# A nanobody on the helices of an acyl carrier protein

The target is the acyl carrier protein (NADH dehydrogenase 1 alpha/beta subcomplex 1) of Paraburkholderia caballeronis, or perhaps one domain of it. Acyl carrier proteins ferry growing fatty acid chains between enzymes.

Target sequence: MDAQSQPAPPLPQTVFDIVAMVLRCDAASLSSTTHLFNDLHVDSLNALEILIELEDAFAIEIGTDDAKKMQTLADVVALVTRMRAQPAQ

The binder is a nanobody, a single antibody domain that reaches its target mainly through three variable loops. Residues in both chains are numbered sequentially along the sequences shown.

Starting binder sequence: QVQLQESGGGLVQAGGSLRLSCKASGITLGNYRITWYRQAPGKERELVALIRPSGSPRTVDSVKGRFTISRDNVQNTVYLEMNNLKPEDTAVYYCNAYKRPSFPSYWGQGTQVTVSS

Co-folded model of the target and the binder:
């Protein structure tokens, strides 16, 4: 199953789905206040894997400085929303 | 059965170069995102470089300009060319083949890189 011809889920749900898929947890257990490091215990490896999956899913590039700011799932959603809205330059 | 085999590691002096290979059997590497990771003793494993099925590469900032990842689809092999090596590059290097979370991912057994000062 892939996303070639399906309507895209809302951006926050797509982010939660990606995080859940990388961490092998249930997306329904996630919320905007869920903390990547404190609640989900994401290490540096999983953080980069989530970042790479987000880049691929949304066709964006997330720099190291922006990645450091991702603390909660709300932060991740806000970052992706901002990066998609910006011109590629 | 799927196997990834790293090779090309060894002992090299600082400033030297090595080329690591990740050769696969049982899968076609061009269908996978291939990632090189490394892990030094007492440290967390870290991502070094990856190449996407499209051929689009990415390297982390600490090795940008020194390491280059590439793929040879005929040989079903991914390479990591490492130049200007530093002692802090000393680690076991692993390749990983990843497609999607719902698919199995595969790991090699690792190859040791040791950079002496």
């Amino acid at each position: 199953m892939d996303a070639q011809s399906q309507p895209a889920p809302p951006l926050p749900q797509t982010v939660f789905d990606i995080v859940a898929m990388v961490l092998r947890c249930d997306a329904a257990s996630l919320s905007s206040t869920t903390h990547l490091f404190n609640d989900l215990h994401v290490d540096s490896l999983n953080a980069l894997e989530i970042l790479i999956e987000l880049e691929d899913a949304f066709a964006i590039e997330i720099g190291t400085d922006d990645a450091k700011k991702m603390q909660t799932l709300a932060d991740v959603v806000a970052l992706v929303t901002r990066m998609r809205a910006q011109p590629a330059q | 059965q799927v196997q990834l085999q790293e090779s090309g590691g060894g002992l090299v002096q600082a400033g030297g170069s090595l080329r690591l290979s990740c050769k696969a059997s049982g899968i076609t590497l061009g269908n996978y995102r291939i990632t090189w990771y490394r892990q030094a003793p007492g440290k967390e494993r870290e991502l070094v470089a990856l190449i996407r099925p499209s051929g689009s590469p990415r390297t982390v900032d600490s090795v940008k300009g020194r390491f280059t990842i590439s793929r040879d689809n005929v040989q079903n092999t991914v390479y990591l060319e490492m130049n200007n090596l530093k002692p802090e590059d000393t680690a076991v290097y692993y390749c990983n083949a990843y497609k999607r979370p719902s698919f199995p991912s595969y790991w090699g057994q690792g190859t040791q890189v040791t950079v002496s000062s």

## The target's helical face

The surface in play is mostly helical and strongly acidic. The target's Asp17, Glu49, Glu53, Glu55 and Asp56 supply negative charge, while Ile18, Met21, Leu48 and Ile52 offer greasy patches between them. A binder here has to satisfy both characters at once.

Every structure and every binding result below is computed, not measured. The modelling does not settle on a placement for the starting binder, so its contacts are unknown. It serves as the first reference, and each variant is compared with the best design so far.

## The third loop

Q: Give me a call on proline 101 to tyrosine, judged by predicted binding: keep, cut, or indifferent? The residue sits in the binder's third loop, and what the proline touches is unclear.

A: Keep; predicted binding improves, and the variant becomes the reference. Tyr101 makes no lasting contact with the target, however, so the contacts do not explain the gain. A large aromatic side chain has at least replaced a small, rigid one.

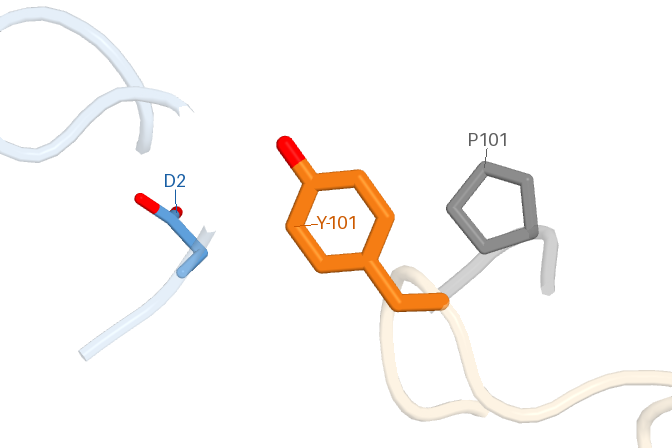
Proline 101 to tyrosine near the target's Asp2, with the old side chain gray, the new one orange and the target's residue blue; the old binder is laid onto the new pose. Here and below, any dashes link polar atoms that lie close in one sampled model; the discussion ignores those that don't recur across predictions.

Q: Classify the effect of glycine 30 to serine plus tyrosine 98 to arginine on predicted binding as increased, decreased, or unchanged. Gly30, in the first loop, has no lasting contact, and Tyr98, in the third, only grazes the target's Glu53.

A: Increased, by a large margin, so both mutations carry forward. Ser30 still touches nothing steadily. Arg98 rests against the target's Met21 and forms a salt bridge with Glu53, a natural match of opposite charges. Elsewhere, the binder's Tyr37 gains a hydrogen bond to Glu49, Arg45 a salt bridge with Glu49, and Arg52 a contact with Asp56, while Leu47 leaves Ile52. The new charge pairing probably helps, but the two mutations are not tested apart.

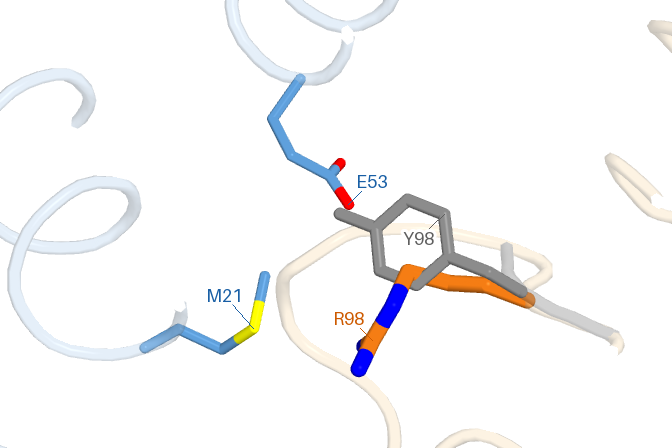
Tyrosine 98 to arginine beside the target's Met21 and Glu53, with the old binder laid onto the new pose.

Q: I'm curious whether arginine 100 to phenylalanine plus tyrosine 101 to leucine leaves the target bound more firmly, by prediction, than the reference does. Arg100 has no lasting contact; Tyr101 now lies against the target's Thr14, Asp17, Ile18 and Ala57.

A: No, far less firmly, and the reference stays. Phe100 reaches Asp56 and Ala57, but Leu101 holds nothing steadily. Arg45 loses its salt bridge with Glu49, Arg52 its contact with Asp56, and Arg98 its contact with Met21. Leucine lacks tyrosine's aromatic ring, which may matter here, though the blame cannot be divided between the two mutations.

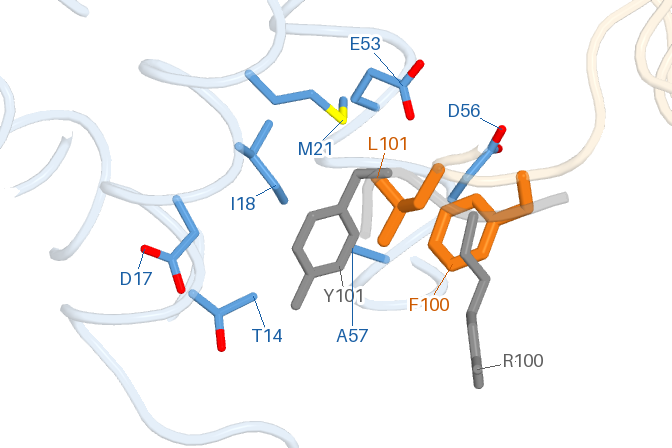
Arginine 100 to phenylalanine and tyrosine 101 to leucine, near the target's Thr14, Asp17, Ile18, Met21, Glu53, Asp56 and Ala57.

## Where the second loop meets the third

Q: Is the variant with arginine 52 to tyrosine and tyrosine 101 to tryptophan predicted to be worse at binding the target than the reference? In the second loop, Arg52 forms salt bridges with the target's Glu55 and Asp56 and also lies against Asp56. Tyr101 covers Thr14, Asp17, Ile18 and Ala57.

A: Yes, it is far worse, and the reference stays. The modelling cannot place this variant reliably, so its new contacts are unknown. Tyrosine at 52 gives up a positive charge that faces two acids, a likely cost, but the change at 101 may contribute too.

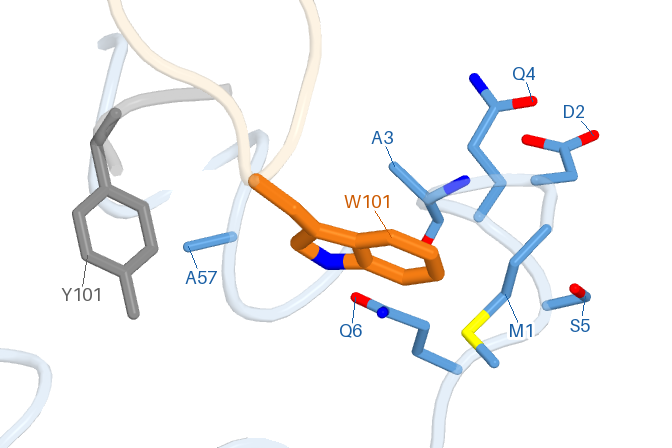
Tyrosine 101 to tryptophan, with the variant laid onto the reference's pose, near target residues Met1 to Gln6 and Ala57.

## Positive charge in the first and third loops

Q: Arginine 33 to lysine: keep, cut, or indifferent, going by predicted binding? Arg33, in the first loop, rests on the target's Ile52 and forms salt bridges with Glu53 and Asp56.

A: Cut; predicted binding worsens sharply, and the reference stays. Lys33 keeps both salt bridges but loses Ile52. Arg58 moves onto Ile52, while Arg45 loses its salt bridge with Glu49, Arg98 its salt bridge with Glu53, and Leu47 its contact with Leu48. Charge alone therefore seems insufficient at 33; arginine's broader head group may be needed as well.

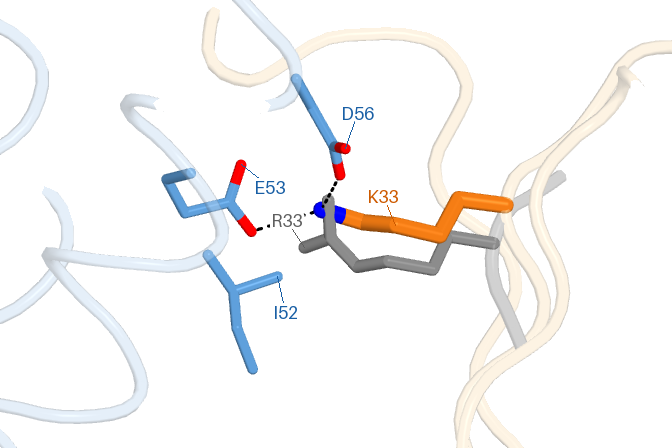
Arginine 33 to lysine beside the target's Ile52, Glu53 and Asp56.

Q: How would you classify the effect of arginine 98 to glycine on predicted binding: increased, decreased, or unchanged? Arg98 lies against the target's Met21 and forms a salt bridge with Glu53.

A: Decreased, by a wide margin; the reference stays. Gly98 has no side chain and makes no lasting contact. Tyr37 also loses its hydrogen bond to Glu49, and Tyr101 lets go of Ala57, though Arg58 gains Ile52. The likeliest reason is the loss of a positive charge that was paired with an acid.

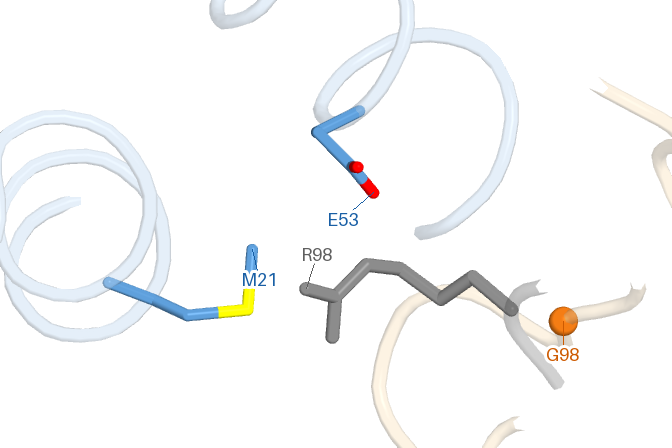
Arginine 98 to glycine near the target's Met21 and Glu53.

## The aromatic contact at 101

Q: Does tyrosine 101 to serine leave the target bound more firmly than the reference does, as far as prediction can tell? Tyr101 lies against the target's Thr14, Asp17, Ile18 and Ala57.

A: No, far less firmly, and the reference stays. The variant has no dependable placement, so Ser101's contacts cannot be read. Serine is small and polar, and it probably cannot cover the surface that tyrosine's ring covers.

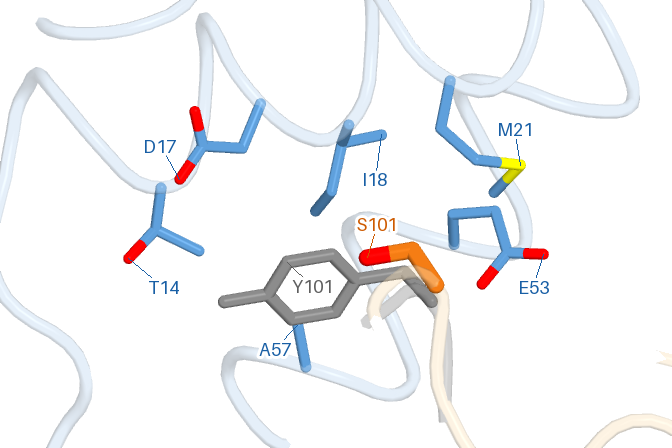
Tyrosine 101 to serine, with the variant laid onto the reference's pose, near the target's Thr14, Asp17, Ile18, Met21, Glu53 and Ala57.

Q: Is the variant with proline 53 to alanine and tyrosine 101 to phenylalanine worse than the reference in predicted binding? Pro53, in the second loop, has no lasting contact; Tyr101 touches the target's Thr14, Asp17, Ile18 and Ala57.

A: Yes, it is plainly worse, and the reference stays. Ala53 also touches nothing steadily. Phe101 keeps Thr14, Asp17 and Ile18 but exchanges Ala57 for Met21, and Arg45 loses its salt bridge with Glu49. Phenylalanine keeps the ring without the polar hydroxyl, which may count against it, but the mutations came as a pair.

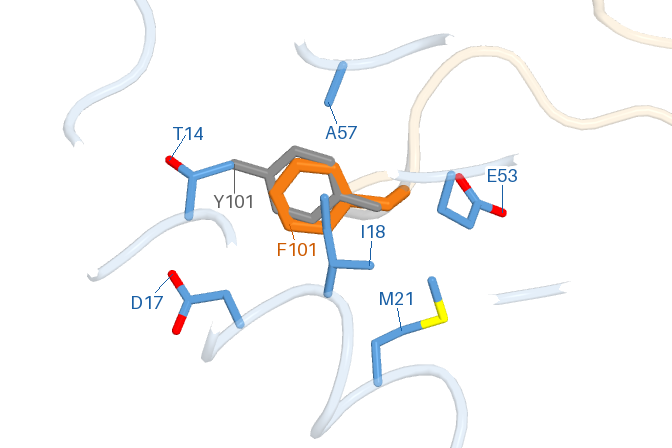
Tyrosine 101 to phenylalanine near the target's Thr14, Asp17, Ile18, Met21, Glu53 and Ala57.

## Across the arginine cluster

Q: What is your call on arginine 33 to tryptophan plus arginine 100 to alanine, in terms of predicted binding: keep, cut, or indifferent? Arg33 rests on the target's Ile52 and pairs with Glu53 and Asp56, while Arg100 has no lasting contact.

A: Cut; predicted binding worsens greatly, and the reference stays. No trustworthy placement emerges, so the new contacts are unknown. Tryptophan is large and can cover a greasy residue, but it carries no charge to answer the two acids, a plausible reason for the loss. The part played by Ala100 is unresolved.

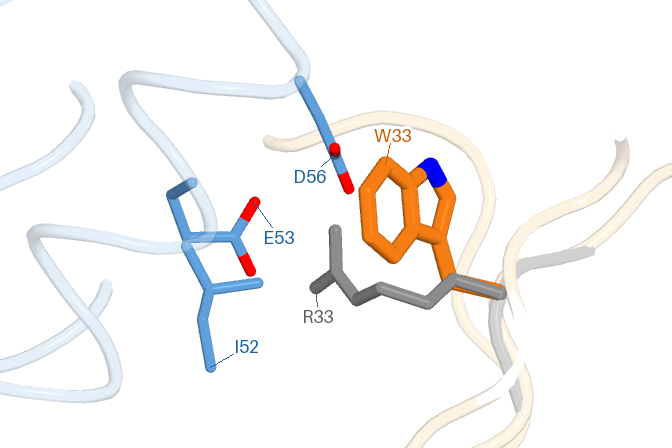
Arginine 33 to tryptophan, with the variant laid onto the reference's pose, beside the target's Ile52, Glu53 and Asp56.

Q: Would you class the predicted effect of arginine 58 to leucine plus arginine 100 to lysine as increased, decreased, or unchanged binding? Arg58, in the second loop, forms a salt bridge with the target's Glu55; Arg100 makes no lasting contact.

A: Decreased, and heavily; the reference stays. This variant's position is also too uncertain to read contacts from. Leucine cannot pair with Glu55, which may be the main cost, since lysine at 100 at least preserves the charge there. The two effects remain unseparated.

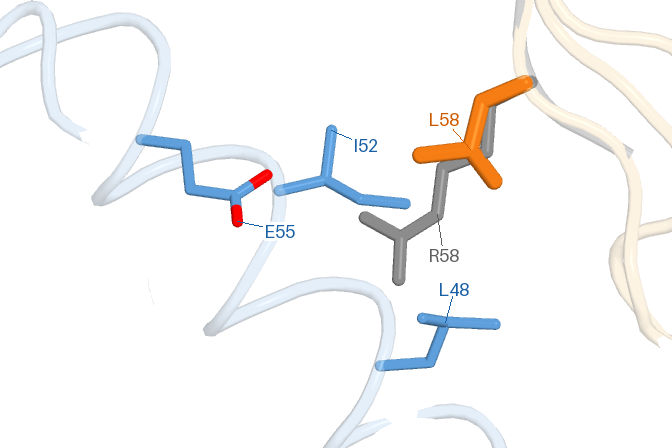
Arginine 58 to leucine, with the variant laid onto the reference's pose, near the target's Leu48, Ile52 and Glu55.

Q: I'd appreciate your insight on whether arginine 33 to isoleucine plus tyrosine 101 to leucine gives firmer predicted binding than the reference. Arg33 touches the target's Ile52 and pairs with Glu53 and Asp56; Tyr101 lies against Thr14, Asp17, Ile18 and Ala57.

A: No, much less firm, and the reference stays. The modelled placement is unreliable. Both new side chains are greasy and uncharged, so the acids facing position 33 probably go unanswered. How much each mutation costs is not known.

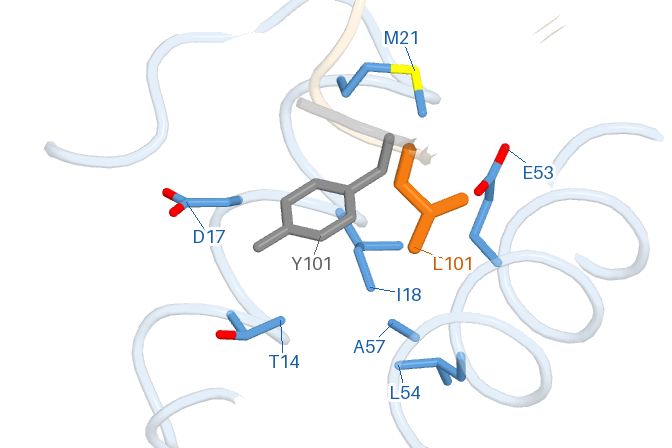
Tyrosine 101 to leucine, with the variant laid onto the reference's pose, near the target's Thr14, Asp17, Ile18, Met21, Glu53, Leu54 and Ala57.

Q: Is the variant with arginine 33 to asparagine and arginine 98 to isoleucine a worse predicted binder than the reference? Arg33 contacts the target's Ile52 and pairs with Glu53 and Asp56; Arg98 contacts Met21 and pairs with Glu53.

A: Yes, it is far worse, and the reference stays. Again there is no placement firm enough to interpret. Two positive charges disappear opposite an acidic surface, which is the probable reason, though the share of each is unknown.

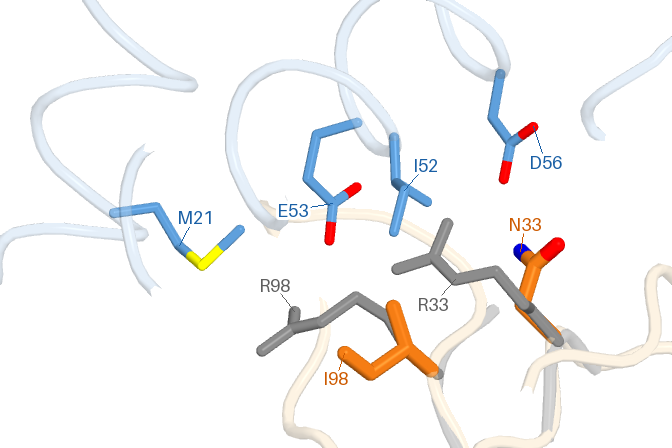
Arginine 33 to asparagine and arginine 98 to isoleucine, with the variant laid onto the reference's pose, near the target's Met21, Ile52, Glu53 and Asp56.

## Position 101 and the loops around it

Q: Tyrosine 101 to arginine: on predicted binding, is it a keep, a cut, or a matter of indifference? Tyr101 lies against the target's Thr14, Asp17, Ile18 and Ala57.

A: Cut; predicted binding worsens severely, and the reference stays. Arg101 finds no lasting contact, and Arg98 loses Met21. Two new hydrogen bonds appear elsewhere, from Arg58's side chain to the backbone of the target's Ile62 and between the binder's Asp61 and the target's Thr64, but they do not rescue the result. Added positive charge seems no substitute for an aromatic ring here, even on an acidic target.

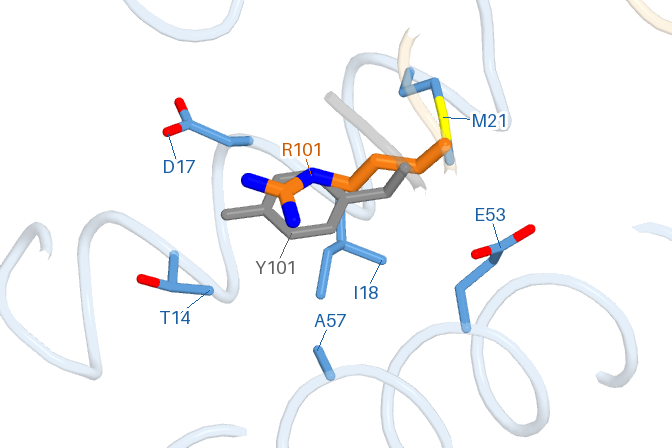
Tyrosine 101 to arginine near the target's Thr14, Asp17, Ile18, Met21, Glu53 and Ala57.

Q: Classify leucine 50 to tyrosine plus tyrosine 101 to leucine by predicted effect on binding: increased, decreased, or unchanged. Leu50, in the second loop, rests on the target's Ile52, and Tyr101 on Thr14, Asp17, Ile18 and Ala57.

A: Decreased, by a large amount; the reference stays. Tyr50 keeps Ile52 and adds a hydrogen bond to Glu55, and Leu47 gains Ile52. Leu101 shifts to Met21, Val22 and Glu53. Meanwhile Tyr37 and Arg45 lose their bonds to Glu49, and Arg98 loses Met21. The loss of these polar and charged links may outweigh the gains, but the mutations are not separated.

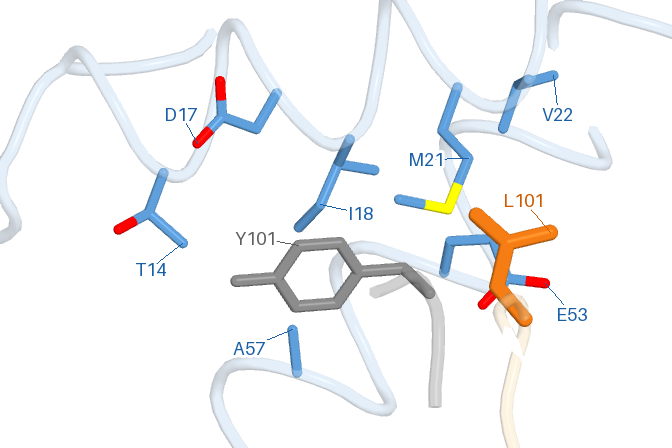
Tyrosine 101 to leucine near the target's Thr14, Asp17, Ile18, Met21, Val22, Glu53 and Ala57.

Q: Would tyrosine 101 to phenylalanine, on its own, hold the target more firmly than the reference in prediction? Tyr101 touches Thr14, Asp17, Ile18 and Ala57 on the target.

A: No, far less firmly, and the reference stays. Phe101 keeps Ile18 and picks up Met21, but loses Thr14, Asp17 and Ala57. The only chemical difference is the hydroxyl, so its polarity appears to matter. Tyr101 shows no steady hydrogen bond in the reference, though, so the contacts explain the size of the drop only in part.

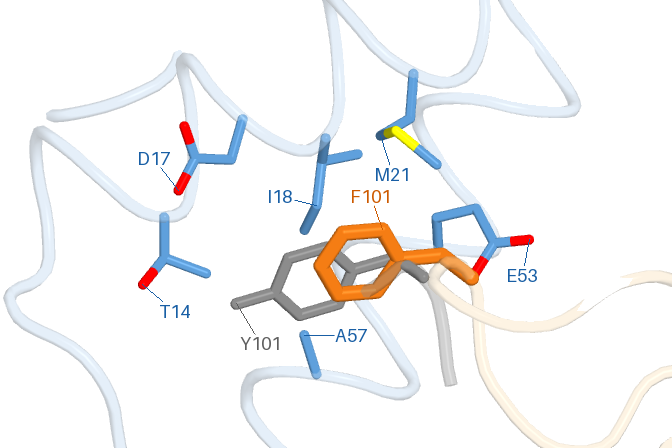
Tyrosine 101 to phenylalanine near the target's Thr14, Asp17, Ile18, Met21, Glu53 and Ala57.

Q: Is the variant with arginine 33 to leucine and tyrosine 101 to phenylalanine predicted to bind worse than the reference? Arg33 rests on the target's Ile52 and pairs with Glu53 and Asp56; Tyr101 lies against Thr14, Asp17, Ile18 and Ala57.

A: Yes, it is far worse, and the reference stays. The modelling leaves the variant's placement open. Phenylalanine 101 is costly by itself, and leucine 33 also removes a charge facing two acids, so both may contribute.

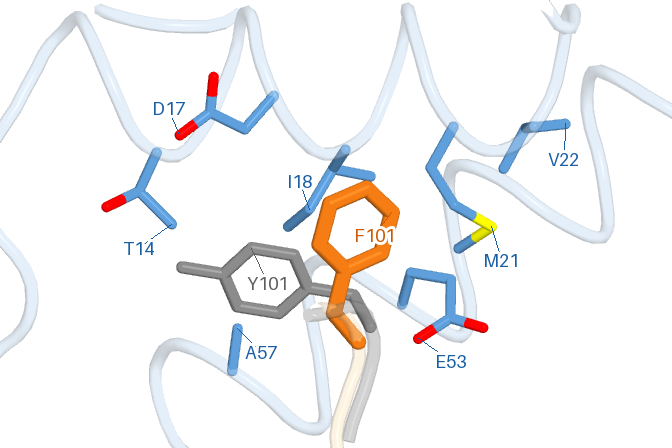
Tyrosine 101 to phenylalanine, with the variant laid onto the reference's pose, near the target's Thr14, Asp17, Ile18, Met21, Val22, Glu53 and Ala57.

Q: Give me a verdict on arginine 33 to tyrosine plus arginine 98 to glycine, by predicted binding: keep, cut, or indifferent? Arg33 contacts the target's Ile52 and pairs with Glu53 and Asp56; Arg98 contacts Met21 and pairs with Glu53.

A: Cut; predicted binding worsens markedly, and the reference stays. No clear placement comes out of the modelling. Glycine 98 is harmful by itself, and tyrosine 33 brings a ring but no positive charge, so it probably cannot compensate.

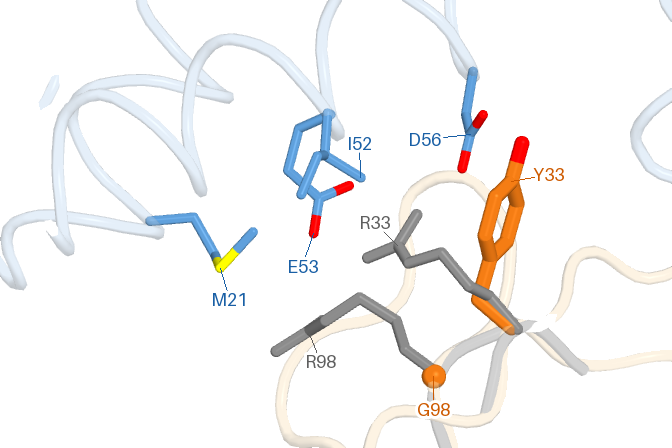
Arginine 33 to tyrosine and arginine 98 to glycine, with the variant laid onto the reference's pose, near the target's Met21, Ile52, Glu53 and Asp56.

## The loop residues that face away

Q: How does proline 57 to threonine plus lysine 99 to leucine affect predicted binding: increased, decreased, or unchanged? Pro57 is in the second loop and Lys99 in the third, and neither has a lasting contact.

A: Increased, plainly, and the variant becomes the reference. Neither Thr57 nor Leu99 touches the target steadily. What changes is Arg58, next door to position 57, which now also rests on the target's Leu48 and Ile52. That may account for the gain, but the link is indirect and the credit cannot be assigned to either mutation.

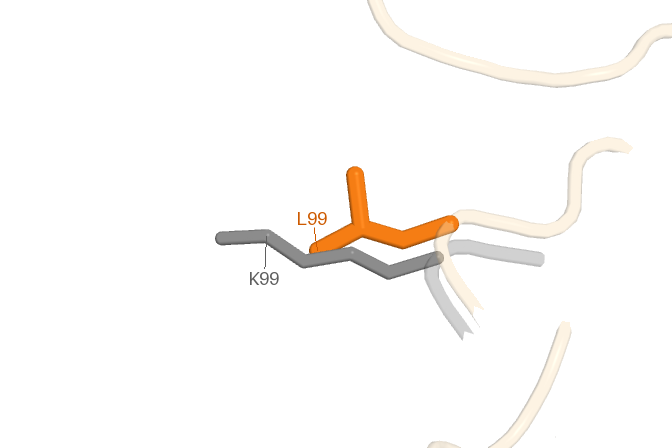
Lysine 99 to leucine, with no target residue close enough to be drawn.

## The finished interface

That last variant is the overall best, and its predicted binding is far better than the starting binder's. It carries Ser30, Thr57, Arg98, Leu99 and Tyr101, and its modelled placement is confident.

Final binder sequence: QVQLQESGGGLVQAGGSLRLSCKASGITLSNYRITWYRQAPGKERELVALIRPSGSTRTVDSVKGRFTISRDNVQNTVYLEMNNLKPEDTAVYYCNARLRYSFPSYWGQGTQVTVSS

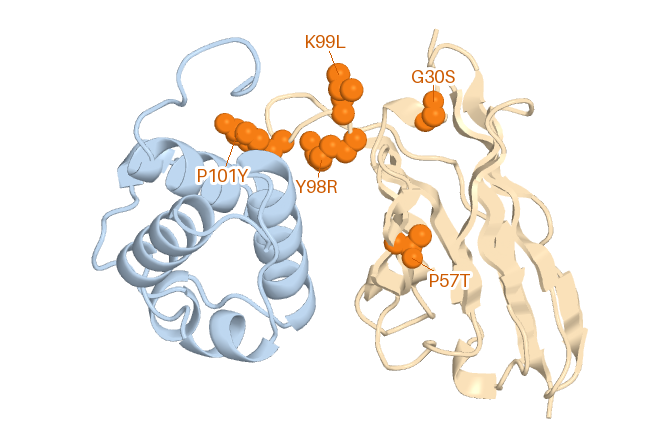
The whole final complex, with the target pale blue, the binder pale orange, and the side chains that differ from the start as orange spheres.

## What this target wants from a binder

The predictions favor arginines spread across an acidic helical face. In the final model, Arg33 pairs with the target's Glu53 and Asp56, Arg45 with Glu49, Arg52 with Glu55 and Asp56, Arg58 with Glu55, and Arg98 with Glu53. Several also lie against greasy neighbors, which may be why lysine falls short at 33. Every replacement tried at 33 and 98 is predicted to do far worse, and lysine 33 and glycine 98 do so alone. The cases for Arg52 and Arg58 are weaker, because each was changed only alongside another residue.

Position 101 favors tyrosine, which lies against Thr14, Ile18 and Ala57. Serine, arginine and phenylalanine each fail there alone in prediction; leucine and tryptophan fail only in company, so their own cost is less certain. The advice is to keep both the ring and its hydroxyl.

Leu47 and Leu50 supply greasy contact with Leu48 and Ile52, and Tyr37 adds a hydrogen bond to Glu49. Leu50 was changed only in a pair, and the other two were never varied. Positions 30, 57 and 99 touch nothing steadily, so their value remains an open question, as does that of position 100.

What to avoid, on these predictions, is trading the arginines at 33 or 98 for neutral side chains, or swapping Tyr101 for something merely greasy, small or charged. One possible weak spot remains: the binder's Glu44 sits near the target's Asp43, and like charges repel. No variant tests it.